Side-chain edits to a minibinder against HupD

A loop tryptophan, met by several side chains from one binder helix, is the landmark of this site on HupD, a hydrogenase expression/formation protein from Bradyrhizobium diazoefficiens. All structures and binding effects described here are computed predictions, not experimental measurements.

Target sequence: MPTSSQDNRILVLGIGNILWADEGFGVRAVEEFHRRYAVPDNVTILDGGTQGLYLVNYLEEADRLIVFDAIDYGLEPGRLKLVRDDEVPRFTGAKKMSLHQTGFQEVISAADLLGRCPKHLVLIGCQPLDLEDWGGPLTPPVRDQIAPSIDLACQVLAEWGVTVSRRSAPLAESERLLANDIDHANYEMRPA

Starting minibinder, 70 residues: MMTEAEMQRFIDEARAARTMDELGPVYLRAQEAFDRDMANPALRFSLEAQRPHVLVMMAIEERSLEIRAQ

Modelled complex:
């Protein structure tokens, strides 16, 4: 008998590097999702940032995964595309790797080799316009896709039997996601 | 492999940066250190070896948000 017979543990993950313009799309999308939606206890929202292989630990604890990321699909900037399940490595592996960190492709490949990859994966990818503007914001065509990408995530969650609740008012800045799970002592030593 | 002392030095430098222009050189040197360690497969797949680099990058990202909010 499997050790987890009621396992619909869902991870909603944003990845990317906010230092380089549109490379931050995934992090920005998951932060906005957190701000706008309350989720049930079986859904974890995570700013994965550039954590690399540390993300394998979180993938191991999830049965289903939604990822927001900037992906070079070879499409017009701002174009959203869903990629599911066994197709996910093909899109992350055949595209330009993150210029500045261990790419998500390496993370998912490591998780897969270890038999720790979630059974169901959905990548909500956005075609970037600019990946090289140091310190720059999301470009308009990409920024405008934050809300549509969240709508897609909500549709996927609904397909998985999960209803999320839109907050009557977005969370305050003081309640933003914290991407500090790998250094609990360091986090606790810092003022809020 | 990045030592605790090296990690802390990068974090301190990131926190001292006042502008994105000042933060850029810190990021580039941190990236150089990361690339040097990750060229070794034994370190590339080691959580222990990656931890200080992840913490440095998180500090740089945090500082960038503070700078950009000013």
């Amino acid at each position: 008998m499997p050790t987890s017979s009621q396992d619909n543990r869902i991870l909603v993950l944003g990845i990317g590097n906010i230092l380089w313009a549109d490379e931050g799309f995934g992090v920005r999308a998951v932060e906005e999702f957190h701000r706008r939606y309350a989720v049930p206890d079986n859904v974890t929202i995570l700013d994965g940032g550039t954590q690399g292989l540390y993300l394998v630990n979180y993938l191991e604890e999830a049965d289903r995964l939604i990822v927001f990321d900037a992906i070079d699909y070879g499409l017009e900037p701002g174009r959203l595309k869903l990629v599911r399940d066994d197709e996910v490595p093909r899109f992350t592996g055949a595209k330009k790797m993150s210029l500045h960190q261990t790419g998500f492709q390496e993370v998912i490949s490591a998780a897969d080799l270890l038999g720790r990859c979630p059974k169901h994966l959905v990548l909500i990818g956005c075609q970037p316009l600019d990946l090289e503007d140091w310190g720059g914001p999301l470009t308009p065509p990409v920024r405008d896709q934050i809300a549509p990408s969240i709508d897609l995530a909500c549709q996927v969650l609904a397909e998985w039997g999960v209803t999320v609740s839109r907050r009557s008012a977005p969370l305050a800045e003081s309640e933003r996601l914290l991407a500090n799970d790998i250094d609990h002592a360091n986090y606790e030593m810092r003022p809020a | 492999m990045m030592t605790e002392a090296e990690m802390q030095r990068f974090i301190d430098e990131a926190r001292a940066a006042r502008t994105m222009d000042e933060l850029g050189p810190v990021y580039l040197r941190a990236q150089e250190a990361f690339d040097r360690d990750m060229a070794n497969p034994a370190l590339r797949f080691s959580l222990e070896a990656q931890r200080p680099h992840v913490l440095v990058m998180m500090a740089i990202e945090e500082r960038s948000l503070e700078i950009r909010a000013q």

On binder helix 2, Met20, Leu23 and Tyr27 gather around that tryptophan, target Trp134. Helix 3 runs from target Leu53 and Tyr54 past Ile182 to Ile18 and Leu19. Each variant is compared with the parent, the best design so far, and its edits are carried forward only if it becomes the new parent.

The first variant, D35E with E61R, underperforms the parent in silico. In the parent, binder Glu61 hydrogen-bonds to target Thr50 and lies against Ile18 and Leu19. Arg61 keeps target Ile18 and forms a salt bridge with Asp47, but it also approaches the target's positive Arg176, and the binder shifts. Binder Glu35 only grazes the target. Repulsion and displacement may outweigh the new ion pair.

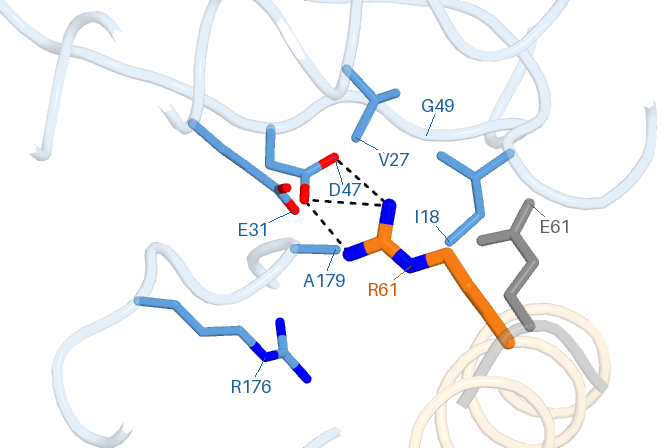
E61R near target Ile18, Asp47 and Arg176, with the old side chain gray, the new one orange and target residues blue. The close-ups each come from a single predicted structure, whose polar contacts are dashed; the text follows the consensus of the predictions, so the two can differ.

Together, F34T, R44F and Q50W leave predicted performance about unchanged. On binder helix 3, Trp50 keeps the glutamine's contact with target Leu53 and adds Thr102, while binder Thr34 and Phe44 engage little. Extra packing may be offset by losses elsewhere, including the salt bridge from binder Arg51 to target Asp183.

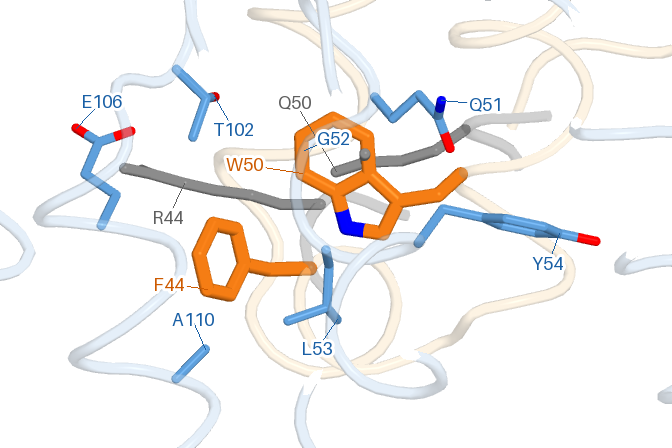
Q50W and R44F beside target Leu53, Thr102, Glu106 and Ala110.

A variant carrying R36D and M58Q roughly matches the parent in silico. Binder position 36 makes no lasting contact in either form. Position 58 exchanges nonpolar contact with target Ile182 for a hydrogen bond to the Asn180 backbone, apparently an even trade.

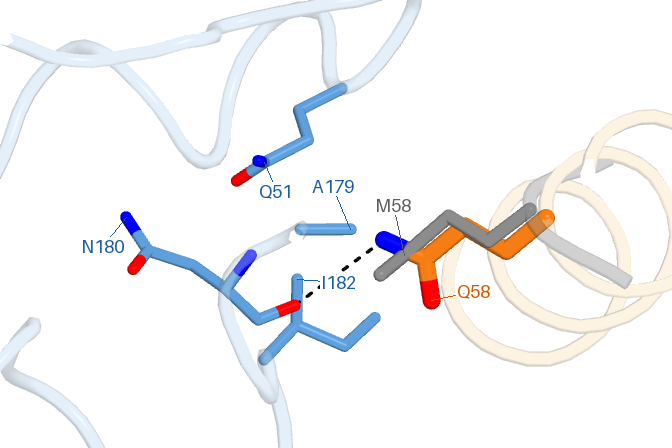
M58Q with target Gln51, Asn180 and Ile182.

The variant combining D35E, E61R and R68M outperforms the parent in silico and replaces it. Binder Arg61 again pairs with target Asp47, now resting against both Ile18 and Thr50. Near the end of helix 3, the parent's Arg68 hydrogen-bonds to the target backbone at Ile18 and Gly135 but sits close to target Arg28, whereas the neutral methionine merely brushes Gly135. Only R68M separates this design from the first variant, so it accounts for the difference, plausibly by relieving repulsion once position 61 is also positive.

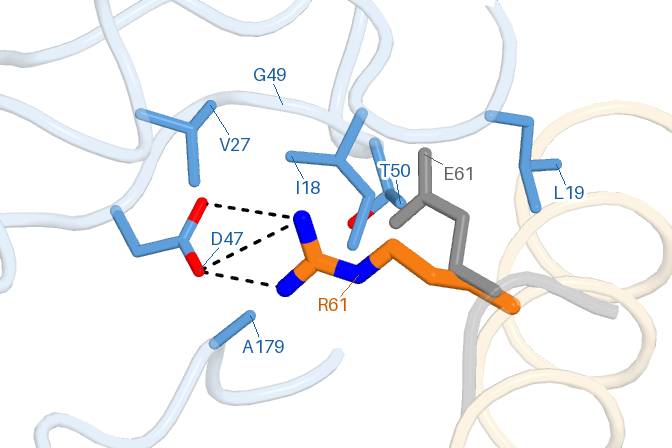
E61R among target Ile18, Asp47 and Thr50.

With Y27L and M57S, the design underperforms by a wide margin in silico. No reliable binding arrangement emerges. In the parent, binder Tyr27 hydrogen-bonds to target Asn17 and Trp20 and lies against Leu19, Trp20 and Trp134, while binder Met57 meets target Thr50. Leucine lacks the ring and reach of tyrosine, a likely cause, though the two edits cannot be separated.

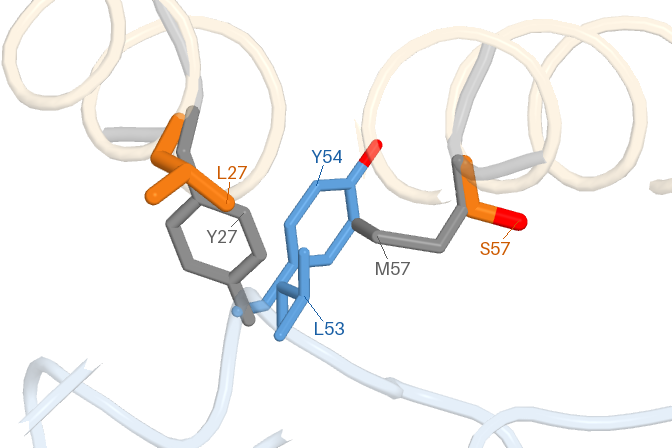
Y27L and M57S, with the old binder laid onto the new pose and target Leu53 and Tyr54 drawn.

The pair Q50L and R51Y falls far below the parent in silico. Binder Leu50 cannot make the glutamine's hydrogen bonds to target Thr102 and the Leu53 backbone. Binder Tyr51 gives up the salt bridge to target Asp183 and reaches Asn186 and Met189 as the binder moves. The new contacts seem a poor substitute for the polar ones lost.

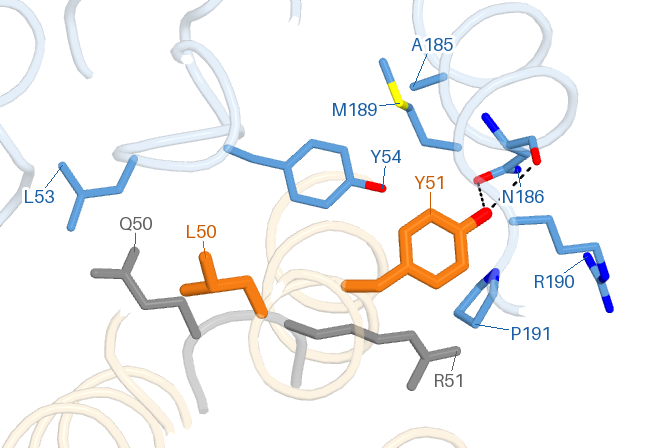
R51Y and Q50L near target Tyr54, Asn186 and Met189.

Edited on helix 3 with M57L, I60L and R61E, the binder severely underperforms the parent in silico. Its position on the target becomes uncertain, so no new contacts can be assigned. In the parent, binder Met57 rests against target Thr50, binder Ile60 just reaches target Leu19, and binder Arg61 meets target Ile18 and Thr50 while pairing with Asp47. The two leucine edits are chemically mild, which makes the charge reversal opposite Asp47 the likeliest cause, though it is not tested alone.

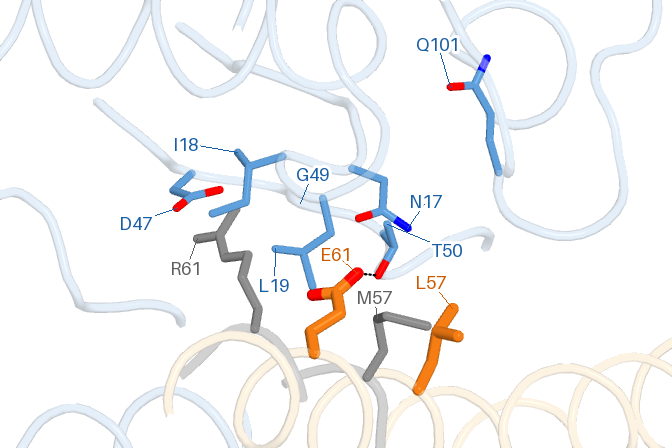
R61E and M57L near target Ile18, Asp47, Thr50 and Gln101.

F34R and L47T bring no appreciable predicted change. Binder position 34 trades contact with target His100 for a hydrogen bond to Thr102. Binder Thr47 stays against target Tyr54 and hydrogen-bonds to Asn57, but loses Leu53 and the backbone hydrogen bond to Tyr54. The binder repositions, and gains and losses appear to cancel.

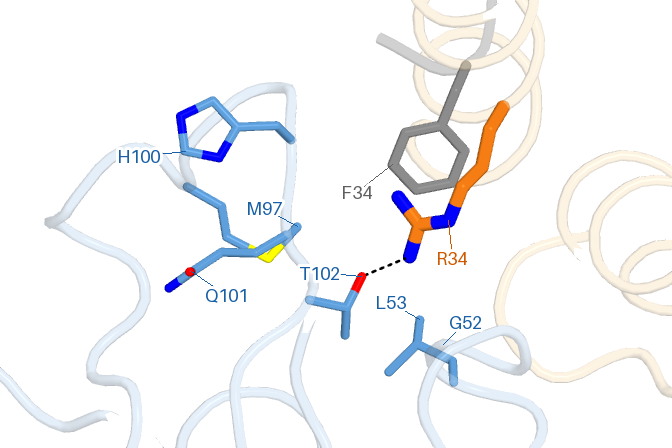
F34R beside target His100, Gln101 and Thr102.

The variant with A5Q, G24L, M38K and M58Q outperforms the parent in silico, and all four edits are carried forward. On binder helix 2, Leu24 supplies a nonpolar side chain against target Trp20 and Trp134, where glycine offers almost nothing. Binder Lys38 forms a salt bridge to target Glu106 from a previously idle position. Binder Gln5 makes no stable contact, and Gln58 has less contact with target Thr50 and Ile182 than the methionine does. The leucine and lysine are the likeliest contributors, although neither is tested alone.

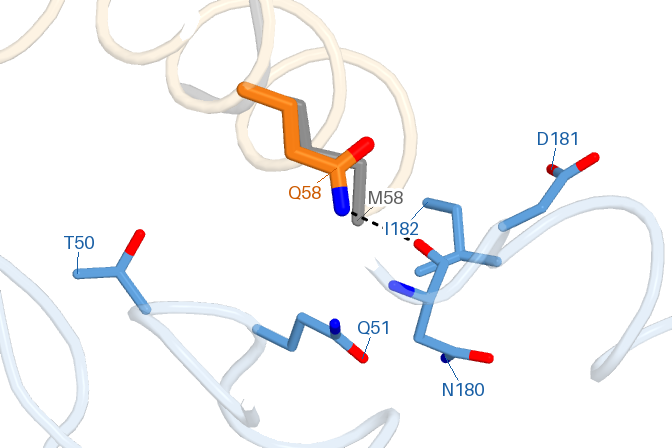
M58Q near target Thr50, Gln51, Asn180 and Ile182.

Introducing F34N, M57T, I60F and R61K gives a design about level with the parent in silico. Binder Lys61 preserves the contact with target Ile18 and the salt bridge to Asp47, suggesting that either positive side chain can serve. Binder position 57 moves from target Gln101 to Thr50, position 34 lets go of Gln101, and position 60 stays peripheral.

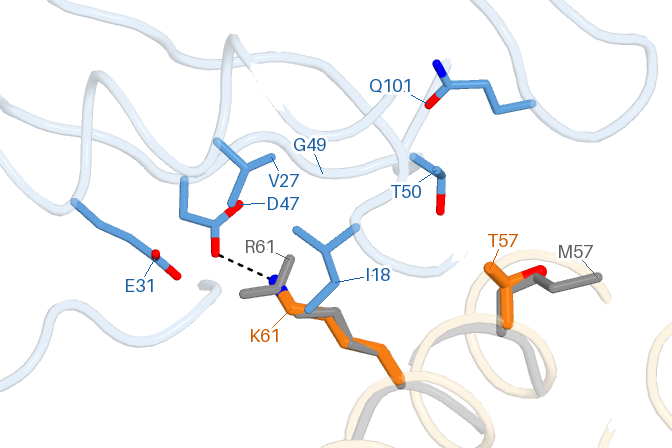
R61K and M57T with target Ile18, Asp47, Thr50 and Gln101.

Q50S plus S64G slightly outperforms the parent in silico and takes its place. Binder Ser50 still sits against target Leu53, and position 64 still only skims target Leu19. Elsewhere, binder Gln58 settles onto target Thr50, while binder Tyr27 gains target His100 but loses its hydrogen bonds to Asn17 and Trp20. These contacts do not clearly explain the small gain.

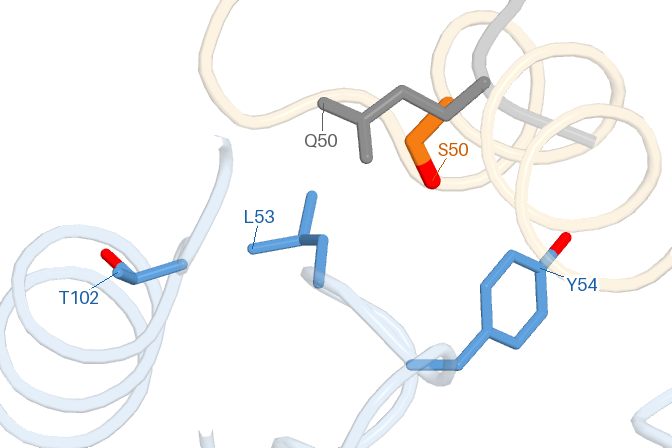
Q50S beside target Leu53, Tyr54 and Thr102.

A variant that reverts two positions, R61E and G64S, underperforms heavily in silico. Binder Glu61 puts a negative charge beside target Asp47, turning a salt bridge into a likely repulsion, and the binder is displaced. Position 64 remains marginal in either form, so the charge reversal is the more probable cause.

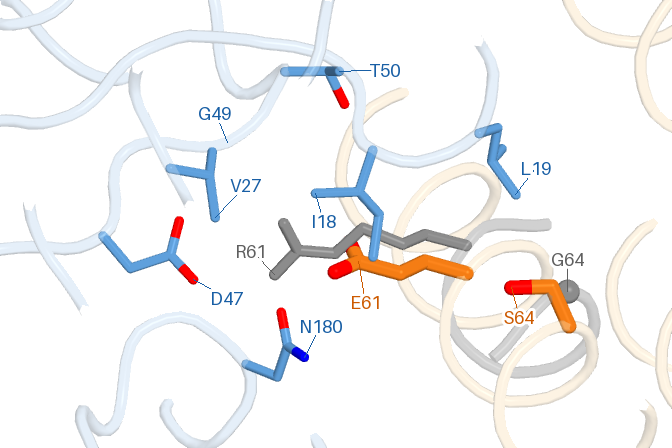
R61E and G64S near target Ile18, Leu19 and Asp47.

The set F34N, L47Y, V54Q and R61K greatly underperforms the parent in silico. The binder can no longer be placed with confidence. Because an earlier variant tolerates F34N and R61K, suspicion falls on the other edits. In the parent, binder Leu47 fits against target Leu53 and Tyr54, and binder Val54 against target Gln51, Tyr54 and Ile182. A bulky ring and a longer polar side chain may not suit this largely nonpolar patch.

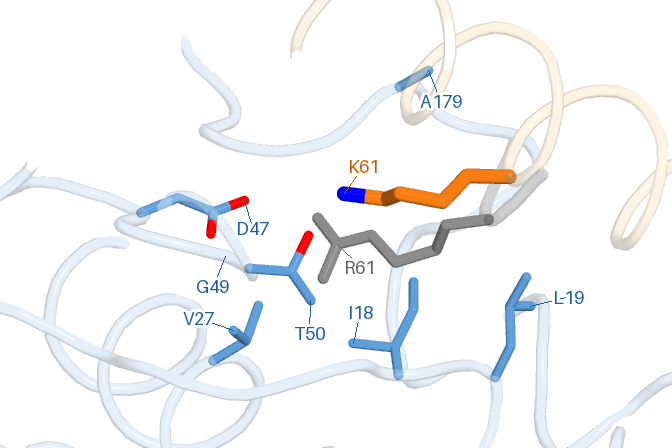
R61K among target Ile18, Asp47 and Thr50.

When F34E, R36K, R61E and M68R are combined, the variant underperforms in silico. Binder Glu61 loses the salt bridge to target Asp47 and only grazes its neighbours. Binder Arg68 hydrogen-bonds to the backbone of target Gly135 but gives up the methionine's contact with Leu19. Binder positions 34 and 36 stay off the interface, which points to the helix 3 edits.

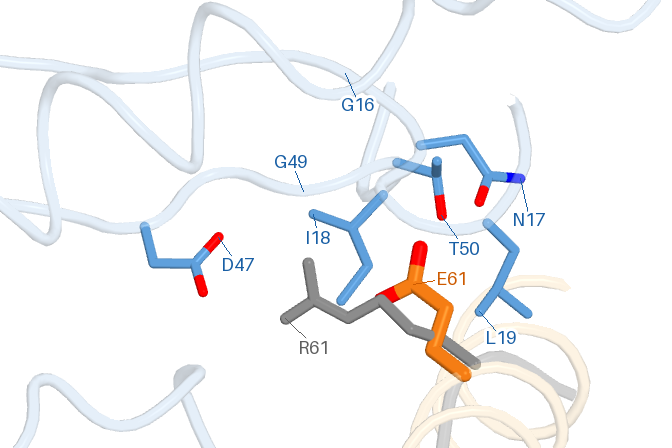
R61E with target Ile18, Leu19, Asp47 and Thr50.

R51P, M57Q, R61E and E62A together produce a large predicted drop from the parent. The salt bridges from binder positions 51 and 61 to target Asp183 and Asp47 both disappear, and the binder shifts. Proline may also distort helix 3, since it lacks a backbone amide hydrogen. Binder positions 57 and 62 engage little before or after.

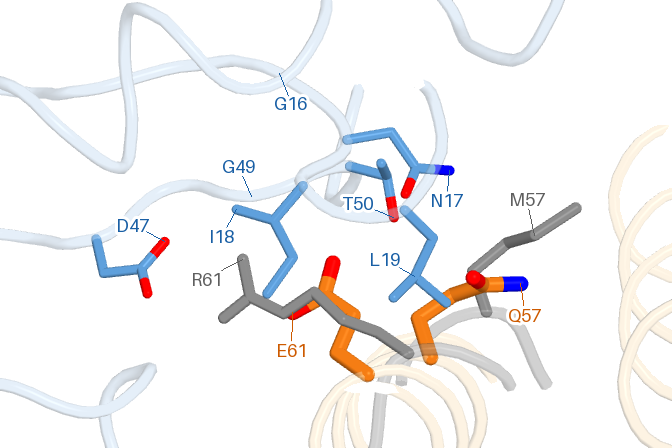
R61E and M57Q beside target Ile18, Asp47 and Thr50.

The variant bearing M57Q, R61E, E62Q and M68R strongly underperforms in silico. In a shifted arrangement, binder Glu61 hydrogen-bonds to target Thr50, binder Gln57 meets target Gln101, and binder Arg68 bonds to the target's Gly135 backbone. Binder Gln62 makes only glancing contact. These interactions apparently fail to replace the salt bridge to target Asp47 and the packing of binder Val54 against target Ile182.

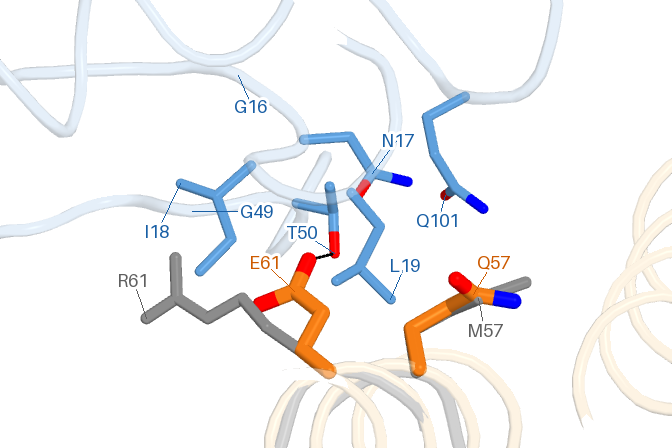
R61E and M57Q near target Leu19, Thr50 and Gln101.

The best design overall is the parent established by Q50S and S64G, which far outperforms the start in silico and has a confidently predicted interface. It carries A5Q, G24L, D35E, M38K, Q50S, M58Q, E61R, S64G and R68M.

Final sequence: MMTEQEMQRFIDEARAARTMDELLPVYLRAQEAFERDKANPALRFSLEASRPHVLVMQAIRERGLEIMAQ

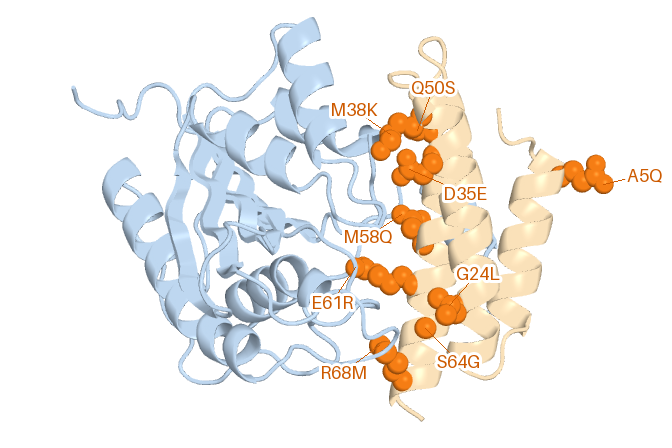
The final complex, with the target pale blue, the binder pale orange and side chains that differ from the start as orange spheres.

The predictions favor a binder that covers target Trp20 and Trp134 with nonpolar and aromatic side chains, here Met20, Leu23, Leu24 and Tyr27. On helix 3, they favor aliphatic residues at positions 47, 54 and 55 against target Leu53, Tyr54 and Ile182, with binder Leu65 and Met68 covering target Ile18 and Leu19. They also favor positive side chains facing the target's acids: binder Lys38 and Arg44 at Glu106, binder Arg51 at Asp183, and arginine or perhaps lysine at position 61 at Asp47.

Binder Arg61 is favored in company with the neutral Met68, and not alongside Arg68. Every variant that returns position 61 to glutamate underperforms in silico, as do those that replace binder Tyr27, Arg51 or Val54. Those edits always come with others, so their individual costs are inferred, but they are the changes the predictions most discourage.